Scientist: The target is a Bet v I/Major latex protein domain-containing protein from Ranunculales.

Target sequence: MRKELVNELEVTAPADDVWAIYSSPTLPELILKLLPDEFESIVKDGDGSVGTVLHLTFPKGSIPLSYKEKFVTIDHHKRLKEVRQIEGGYLELGCSFYMDSFHIIVKDCDSCIIKSTTTYEVEDEKANQVESLISIDSLASMAQVLSKYVLENKESNAGHHHKGHGHGHNDHC

Starting minibinder: GFDELYAETLEDVAYLREQGPVTGIEERIIAAIDSTDRPKIKARALRQLRKPVATLERKLAAR

Co-folded model of the target and the binder:
């Protein structure tokens, strides 16, 4: 039976600004910079598009200690990114399926919601113990530091609306 | 603090092992905790360990 864990974070930045970060090919490097204590390494095989594989290794003492995940959806229209574990991690611990999703939902012109979802399947006999290992906290922490990064860059780049005049779609959001 | 809670949890695991099958996951978490000196990682792993222990304790209490 497929189960979900969800975290939602409201961000006072346009959805496209947040989505640009989540969909960026250089997101792994940014994550290592912003969360240096949470990762030992992230190695990218691919250009950041669908099919890219990340090999994540966590500090000694972590469970899981490492896994590979593959980008299976990057939908710029929906602002949806889906990343499936393909080796190690919660698959090795007993899940038959494990996927993280990031959906940036427009709230208004200057705000959005980061919806982070973990979706997994595990056999009933393993569910109680494997589920104790699964938490949304890592994705929630990621949302917090990335939103802070976006907001700090927005303030640093704050200036006049250089395209705000006479631009129908931009003015409408 | 951490040391007191961990020692208590290890006693609980030892008791549960005597009462019935624990899986390998409890021992893997214990090994992970013992493999690092980093307090944040140890604390996170202890929270992971206490969940299956609590589940087994509830099951035993219901018998």
């Amino acid at each position: 039976m497929r189960k979900e864990l969800v975290n939602e974070l409201e961000v006072t930045a346009p959805a496209d600004d947040v989505w640009a970060i989540y969909s960026s090919p250089t997101l792994p490097e940014l994550i290592l910079k912003l969360l240096p204590d949470e990762f030992e390494s992230i190695v990218k095989d691919g250009d950041g598009s669908v099919g890219t594989v990340l090999h994540l290794t966590f500090p000694k003492g972590s469970i899981p200690l490492s896994y590979k995940e593959k980008f299976v959806t990057i939908d710029h229209h929906k602002r949806l990114k889906e990343v499936r574990q393909i080796e190690g991690g919660y698959l090795e611990l007993g899940c038959s399926f494990y996927m993280d999703s990031f959906h940036i939902i427009v709230k208004d012109c200057d705000s959005c919601i980061i919806k982070s979802t973990t979706t997994y399947e595990v056999e009933d006999e393993k569910a109680n113990q494997v589920e104790s290992l699964i938490s949304i906290d890592s994705l929630a922490s990621m949302a917090q530091v990335l939103s802070k990064y976006v907001l700090e860059n927005k303030e640093s780049n704050a200036g006049h609306h250089h395209k705000g005049h006479g631009h129908g779609h931009n003015d409408h959001c | 603090g951490f040391d007191e809670l961990y020692a208590e949890t290890l006693e609980d695991v030892a008791y549960l092992r005597e009462q019935g099958p624990v899986t390998g996951i409890e021992e893997r978490i214990i090994a992970a905790i013992d493999s690092t000196d980093r307090p944040k990682i140890k604390a996170r792993a202890l929270r992971q360990l206490r969940k299956p222990v609590a589940t087994l304790e509830r099951k035993l209490a219901a018998r």

Colleague: All structures and binding effects here are computed predictions, not laboratory measurements.

Scientist: The first step is I25F+I29L+S35E+K40N in the binder. I25 touches target Q129 and L133, I29 touches I63 and L133, S35 meets K60, and K40 grazes E38. Does predicted binding rise, fall or hold?

Colleague: It falls, so the starting design remains the current lead. N40 hydrogen-bonds to target E38 and the D37 backbone, while F25 and E35 keep the old contacts. L29 loses L133, and binder R28 loses its salt bridge to target E92. Those losses may outweigh the new bonds.

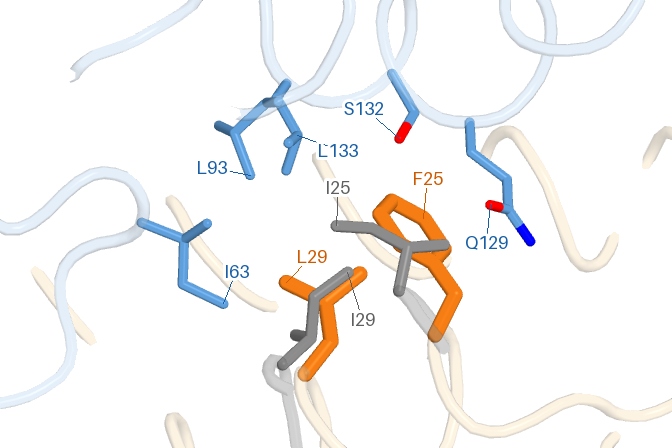
I25F+I29L near target I63, Q129 and L133, with old side chains gray, new ones orange and target residues blue. Here and below, any dashes link polar atoms that lie close in one sampled model; only those that persist from model to model count as bonds in the text.

Scientist: P52, in the binder's third helix, rests against target Q129 and S132. Is P52Q a stronger binder?

Colleague: Yes, it is predicted to be stronger and becomes the current lead. Q52 hydrogen-bonds to target S132 and the N128 backbone. An amide probably suits this polar patch, and removing proline may also steady the helix.

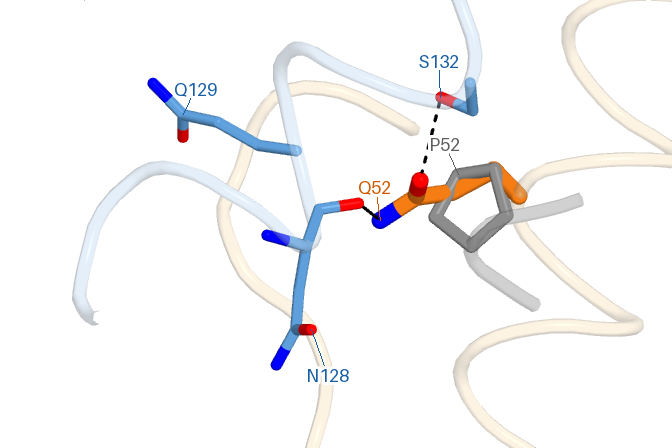
P52Q beside target N128, Q129 and S132.

Scientist: Does K40W+Q48R+K51E+Q52I help or hurt? K40 now pairs with target E38, and Q48 meets the I63 backbone and L133. K51 reaches S132 and the E131 and I134 backbones, and Q52 has its new bonds.

Colleague: It hurts in the model. R48 keeps the old contacts, but W40 cannot form the salt bridge, E51 only grazes target S132, and I52 packs without hydrogen bonding. The lost polar contacts plausibly explain the decline.

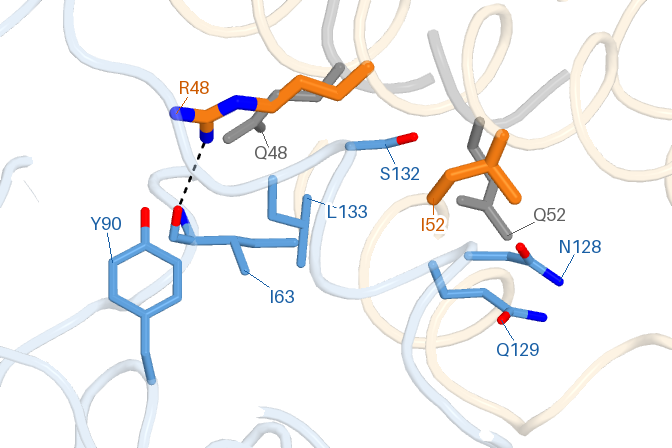
Q48R+Q52I near target I63, Q129, S132 and L133.

Scientist: Is binding lost with I25M+R28M+R47K+E57R? I25 lies against target Q129 and L133, R28 pairs with E92, and R47 and E57 have no stable partners.

Colleague: Yes, predicted binding declines sharply. The binder has no reliable placement, so there are no contacts to reveal which substitution matters.

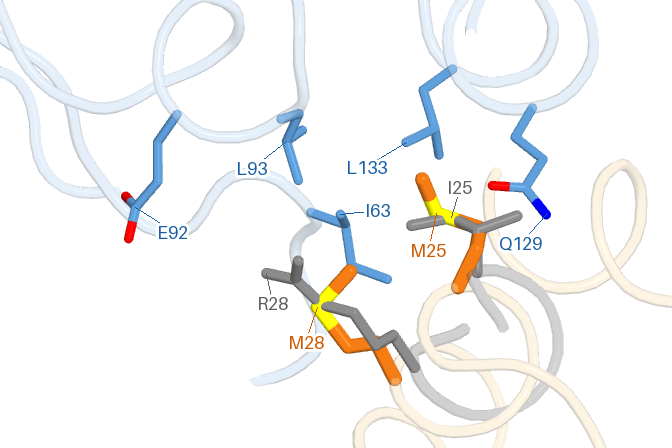
I25M+R28M with target E92, L93, Q129 and L133.

Scientist: L5, in the binder's first helix, makes no lasting target contact. Does L5E raise, lower or preserve binding?

Colleague: It roughly preserves predicted binding, and the current lead stays. E5 is also away from the interface, which probably explains the tolerance.

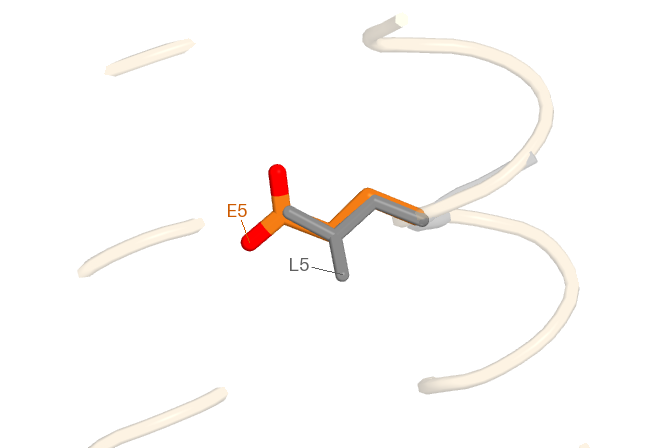
L5E, with no target residue close enough to draw.

Scientist: Is I25L+K51E+T55E+K59N stronger? I25 contacts target Q129 and L133, K51 contacts S132 and nearby backbone, T55 rests on N128, and K59 just brushes it.

Colleague: No, it is predicted to be weaker. L25 and N59 change little, and E55 adds a hydrogen bond to target N128. However, E51 loses the backbone bonds, and binder Q52 loses its bond to N128. The gain apparently fails to compensate.

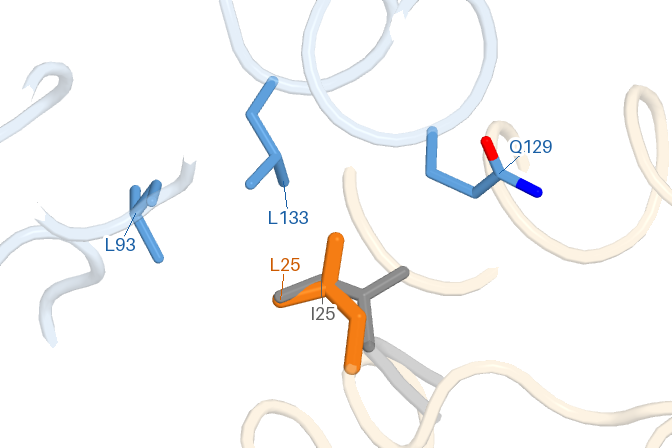
I25L beside target L93, Q129 and L133.

Scientist: Does I25Y+R28M+Q48M+T55V help or hurt? I25 sits against target Q129 and L133, R28 pairs with E92, Q48 bonds to the I63 backbone and touches L133, and T55 meets N128.

Colleague: It helps in the prediction, and all four carry forward into the current lead. Y25 keeps its packing and hydrogen-bonds to the target's L93 backbone. M28 trades the salt bridge for contact with I63, L93 and L133, M48 covers I63 and L133, and V55 stays on N128. Binder Q52 shifts its backbone bond from N128 to Q129. Fuller coverage of the hydrophobic patch is the likely benefit, though this step cannot apportion credit.

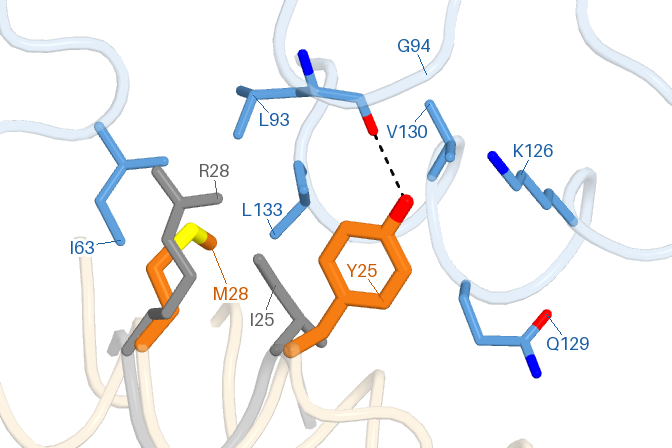
I25Y+R28M among target I63, L93, Q129 and L133.

Scientist: Is binding lost with I29L+V55M+R58T+K59L? I29 touches target I63 and L133, V55 touches N128, R58 has no regular partner, and K59 skims N128 and Q129.

Colleague: Yes, modelled binding declines. M55 still meets target N128, L59 skims it and T58 stays clear, but L29 loses I63. Both leucine variants at 29 drop one of isoleucine's partners, suggesting that branching matters, though other substitutions accompany each.

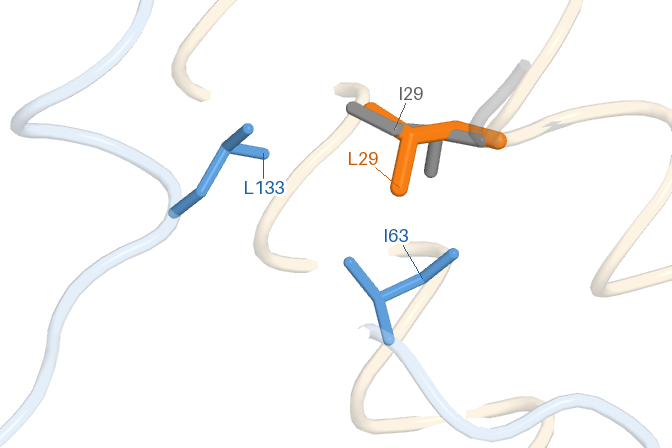
I29L beside target I63 and L133.

Scientist: M48 lies across target I63 and L133. Does reverting it with M48Q raise, lower or preserve binding?

Colleague: It lowers predicted binding. Q48 touches target L133 and hydrogen-bonds to its backbone, but leaves I63. This isolates a contribution from methionine, whose nonpolar chain probably suits the patch better than an amide.

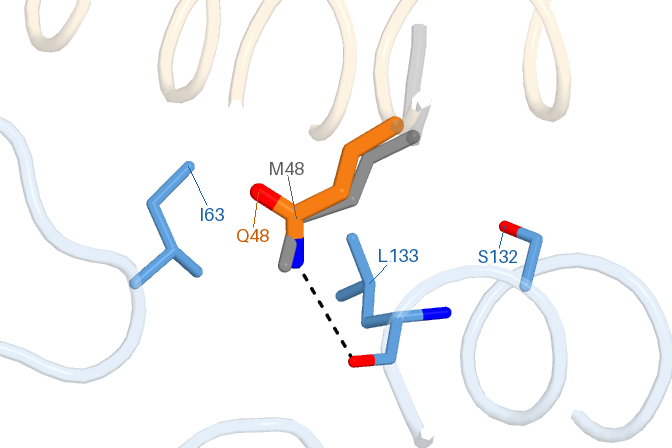
M48Q near target I63, S132 and L133.

Scientist: Is Y6F+Y25I+I41V+A54E stronger? Y25 bonds to the target's L93 backbone and touches Q129 and L133, while I41 rests on P59 and G61. Y6 and A54 make no steady contact.

Colleague: No, it is expected to bind more weakly. I25 retains only target Q129, V41 retains only G61, and F6 and E54 remain uninvolved. Binder M28 and I29 also lose some packing. The smaller side chains probably leave the interface underfilled.

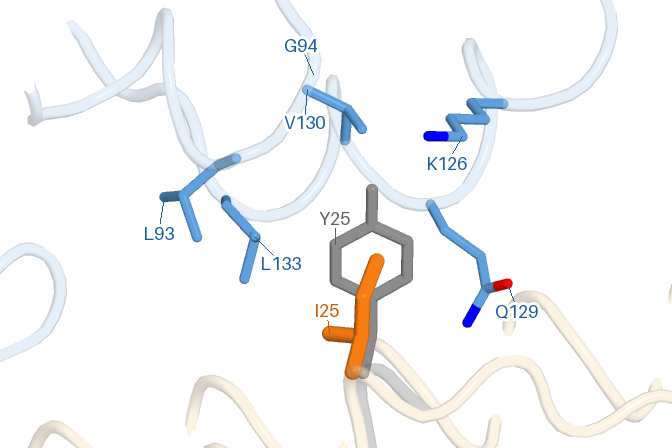
Y25I with target L93, Q129 and L133.

Scientist: T36, in a binder loop, sits against target G61. Does T36K help or hurt?

Colleague: It hurts predicted binding greatly, leaving no dependable bound structure. A long, positive lysine may crowd the target loop or be repelled by its K60, but no contacts confirm either idea.

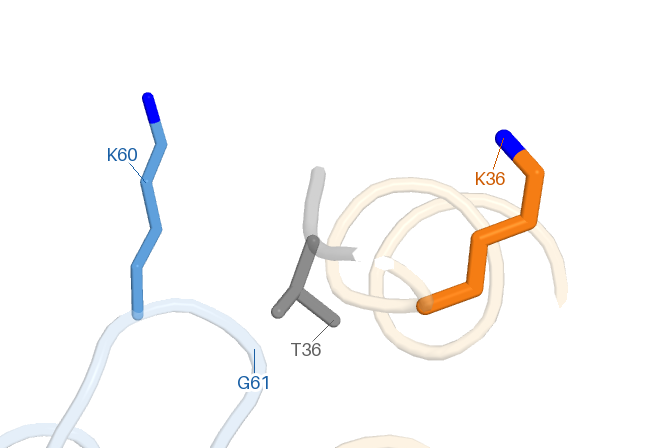
T36K laid onto the earlier design's pose, beside target K60 and G61.

Scientist: M28 touches target I63, L93 and L133. Is binding lost with M28F?

Colleague: No, it is preserved in the model, and the current lead keeps methionine. F28 contacts target I63 and L93, though not L133. The patch seems to accept either large hydrophobic side chain.

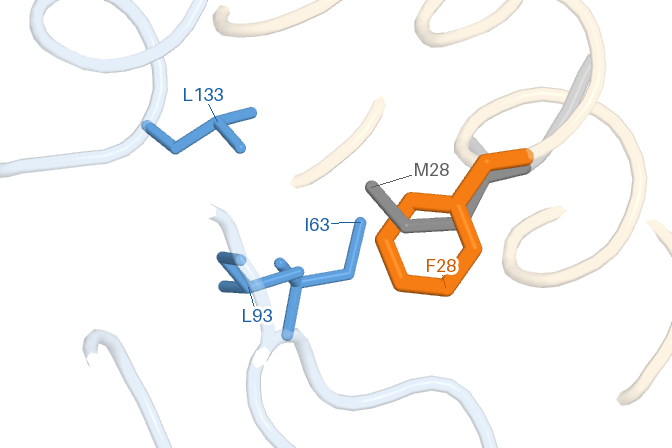
M28F among target I63, L93 and L133.

Scientist: V55 leans on target N128. Does V55A raise, lower or preserve binding?

Colleague: Predicted binding is about unchanged, so valine stays. A55 hardly reaches target N128, suggesting that this edge contact contributes little.

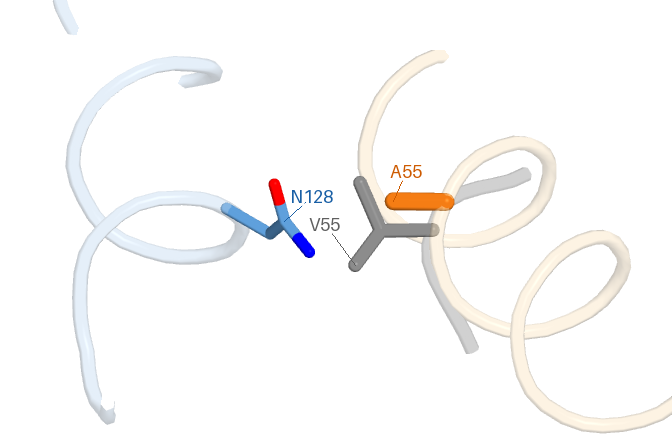
V55A beside target N128.

Scientist: Is M28K+I29L+I41E+K51L stronger? M28 and I29 share target I63 and L133, with M28 also on L93. I41 meets P59 and G61, and K51 meets S132.

Colleague: No, it is predicted to be far weaker, with no trustworthy placement. Charges at binder positions 28 and 41 could disrupt nonpolar packing, but the four effects cannot be separated.

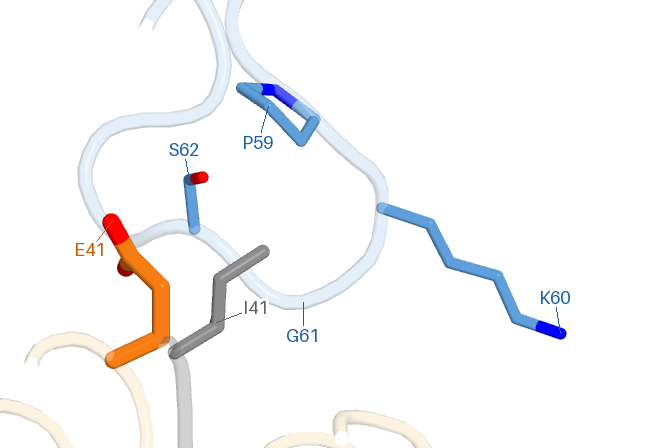
I41E near target P59, K60, G61 and S62.

Scientist: Does M48N, at the residue spanning target I63 and L133, help or hurt?

Colleague: It hurts computed binding. N48 touches only target L133. Both amides tried alone here lose I63, supporting the need for a long hydrophobic side chain.

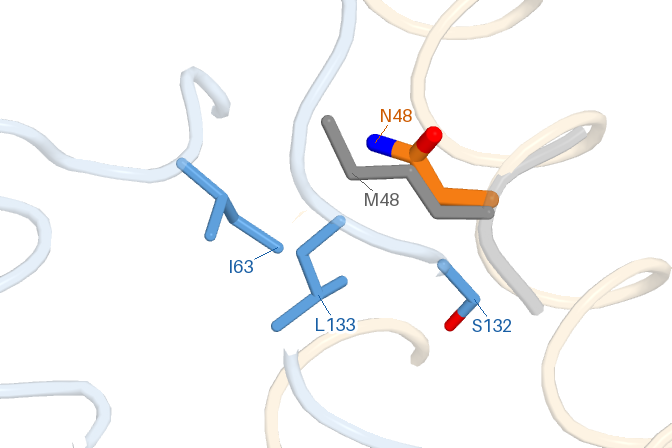
M48N near target I63, S132 and L133.

Scientist: Is binding lost with A32L+I41T+Q52G+R58V? A32 nestles against target G61 and I63, I41 touches P59 and G61, Q52 bonds to Q129 and S132, and R58 has no steady partner.

Colleague: Yes, predicted binding drops steeply, and the model finds no convincing arrangement. Leucine may crowd the target loop, threonine may weaken packing, and glycine removes the bonding side chain. Any could contribute.

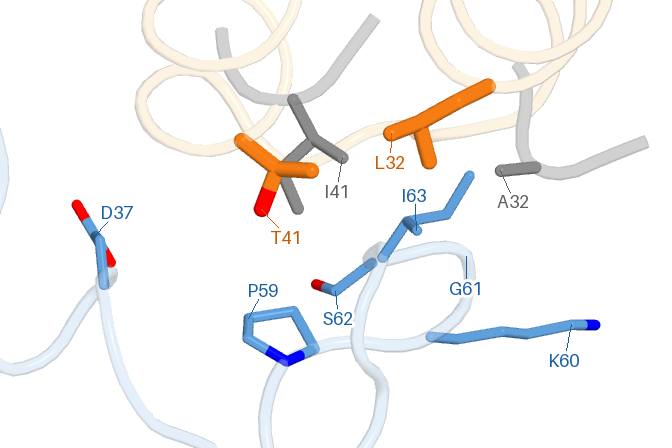
A32L+I41T along target P59, K60, G61 and I63.

Scientist: Which design is best overall?

Colleague: The one carrying I25Y+R28M+Q48M+P52Q+T55V. It is predicted to bind far better than the start, with a confidently modelled interface.

Final sequence: GFDELYAETLEDVAYLREQGPVTGYEEMIIAAIDSTDRPKIKARALRMLRKQVAVLERKLAAR

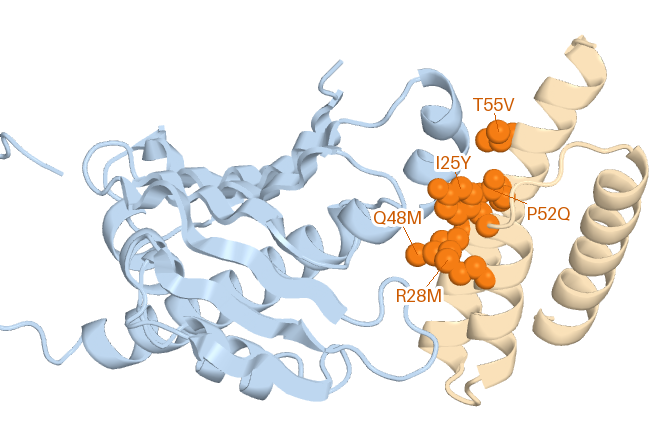
The final complex, with the target pale blue, the binder pale orange and side chains that differ from the start as orange spheres.

Scientist: What does this target want from a binder?

Colleague: The predictions favor hydrophobic coverage of target I63, L93 and L133. On the binder, that means methionine at 48, methionine or phenylalanine at 28, and probably isoleucine at 29 and tyrosine at 25, whose hydroxyl can reach the L93 backbone. At the polar rim, they favor glutamine over proline at 52, bonding to target Q129 and S132.

The target loop from P59 to I63 appears to suit the binder's compact A32 and T36 and nonpolar I41, while binder K40 and R44 complement target E38. Binder positions 5 and 55 tolerate the single changes tried. The predictions argue against lysine at 36 and amides at 48. Less certainly, since these come only in combinations, they disfavor leucine at 29, glutamate at 51, and smaller or charged residues at 41.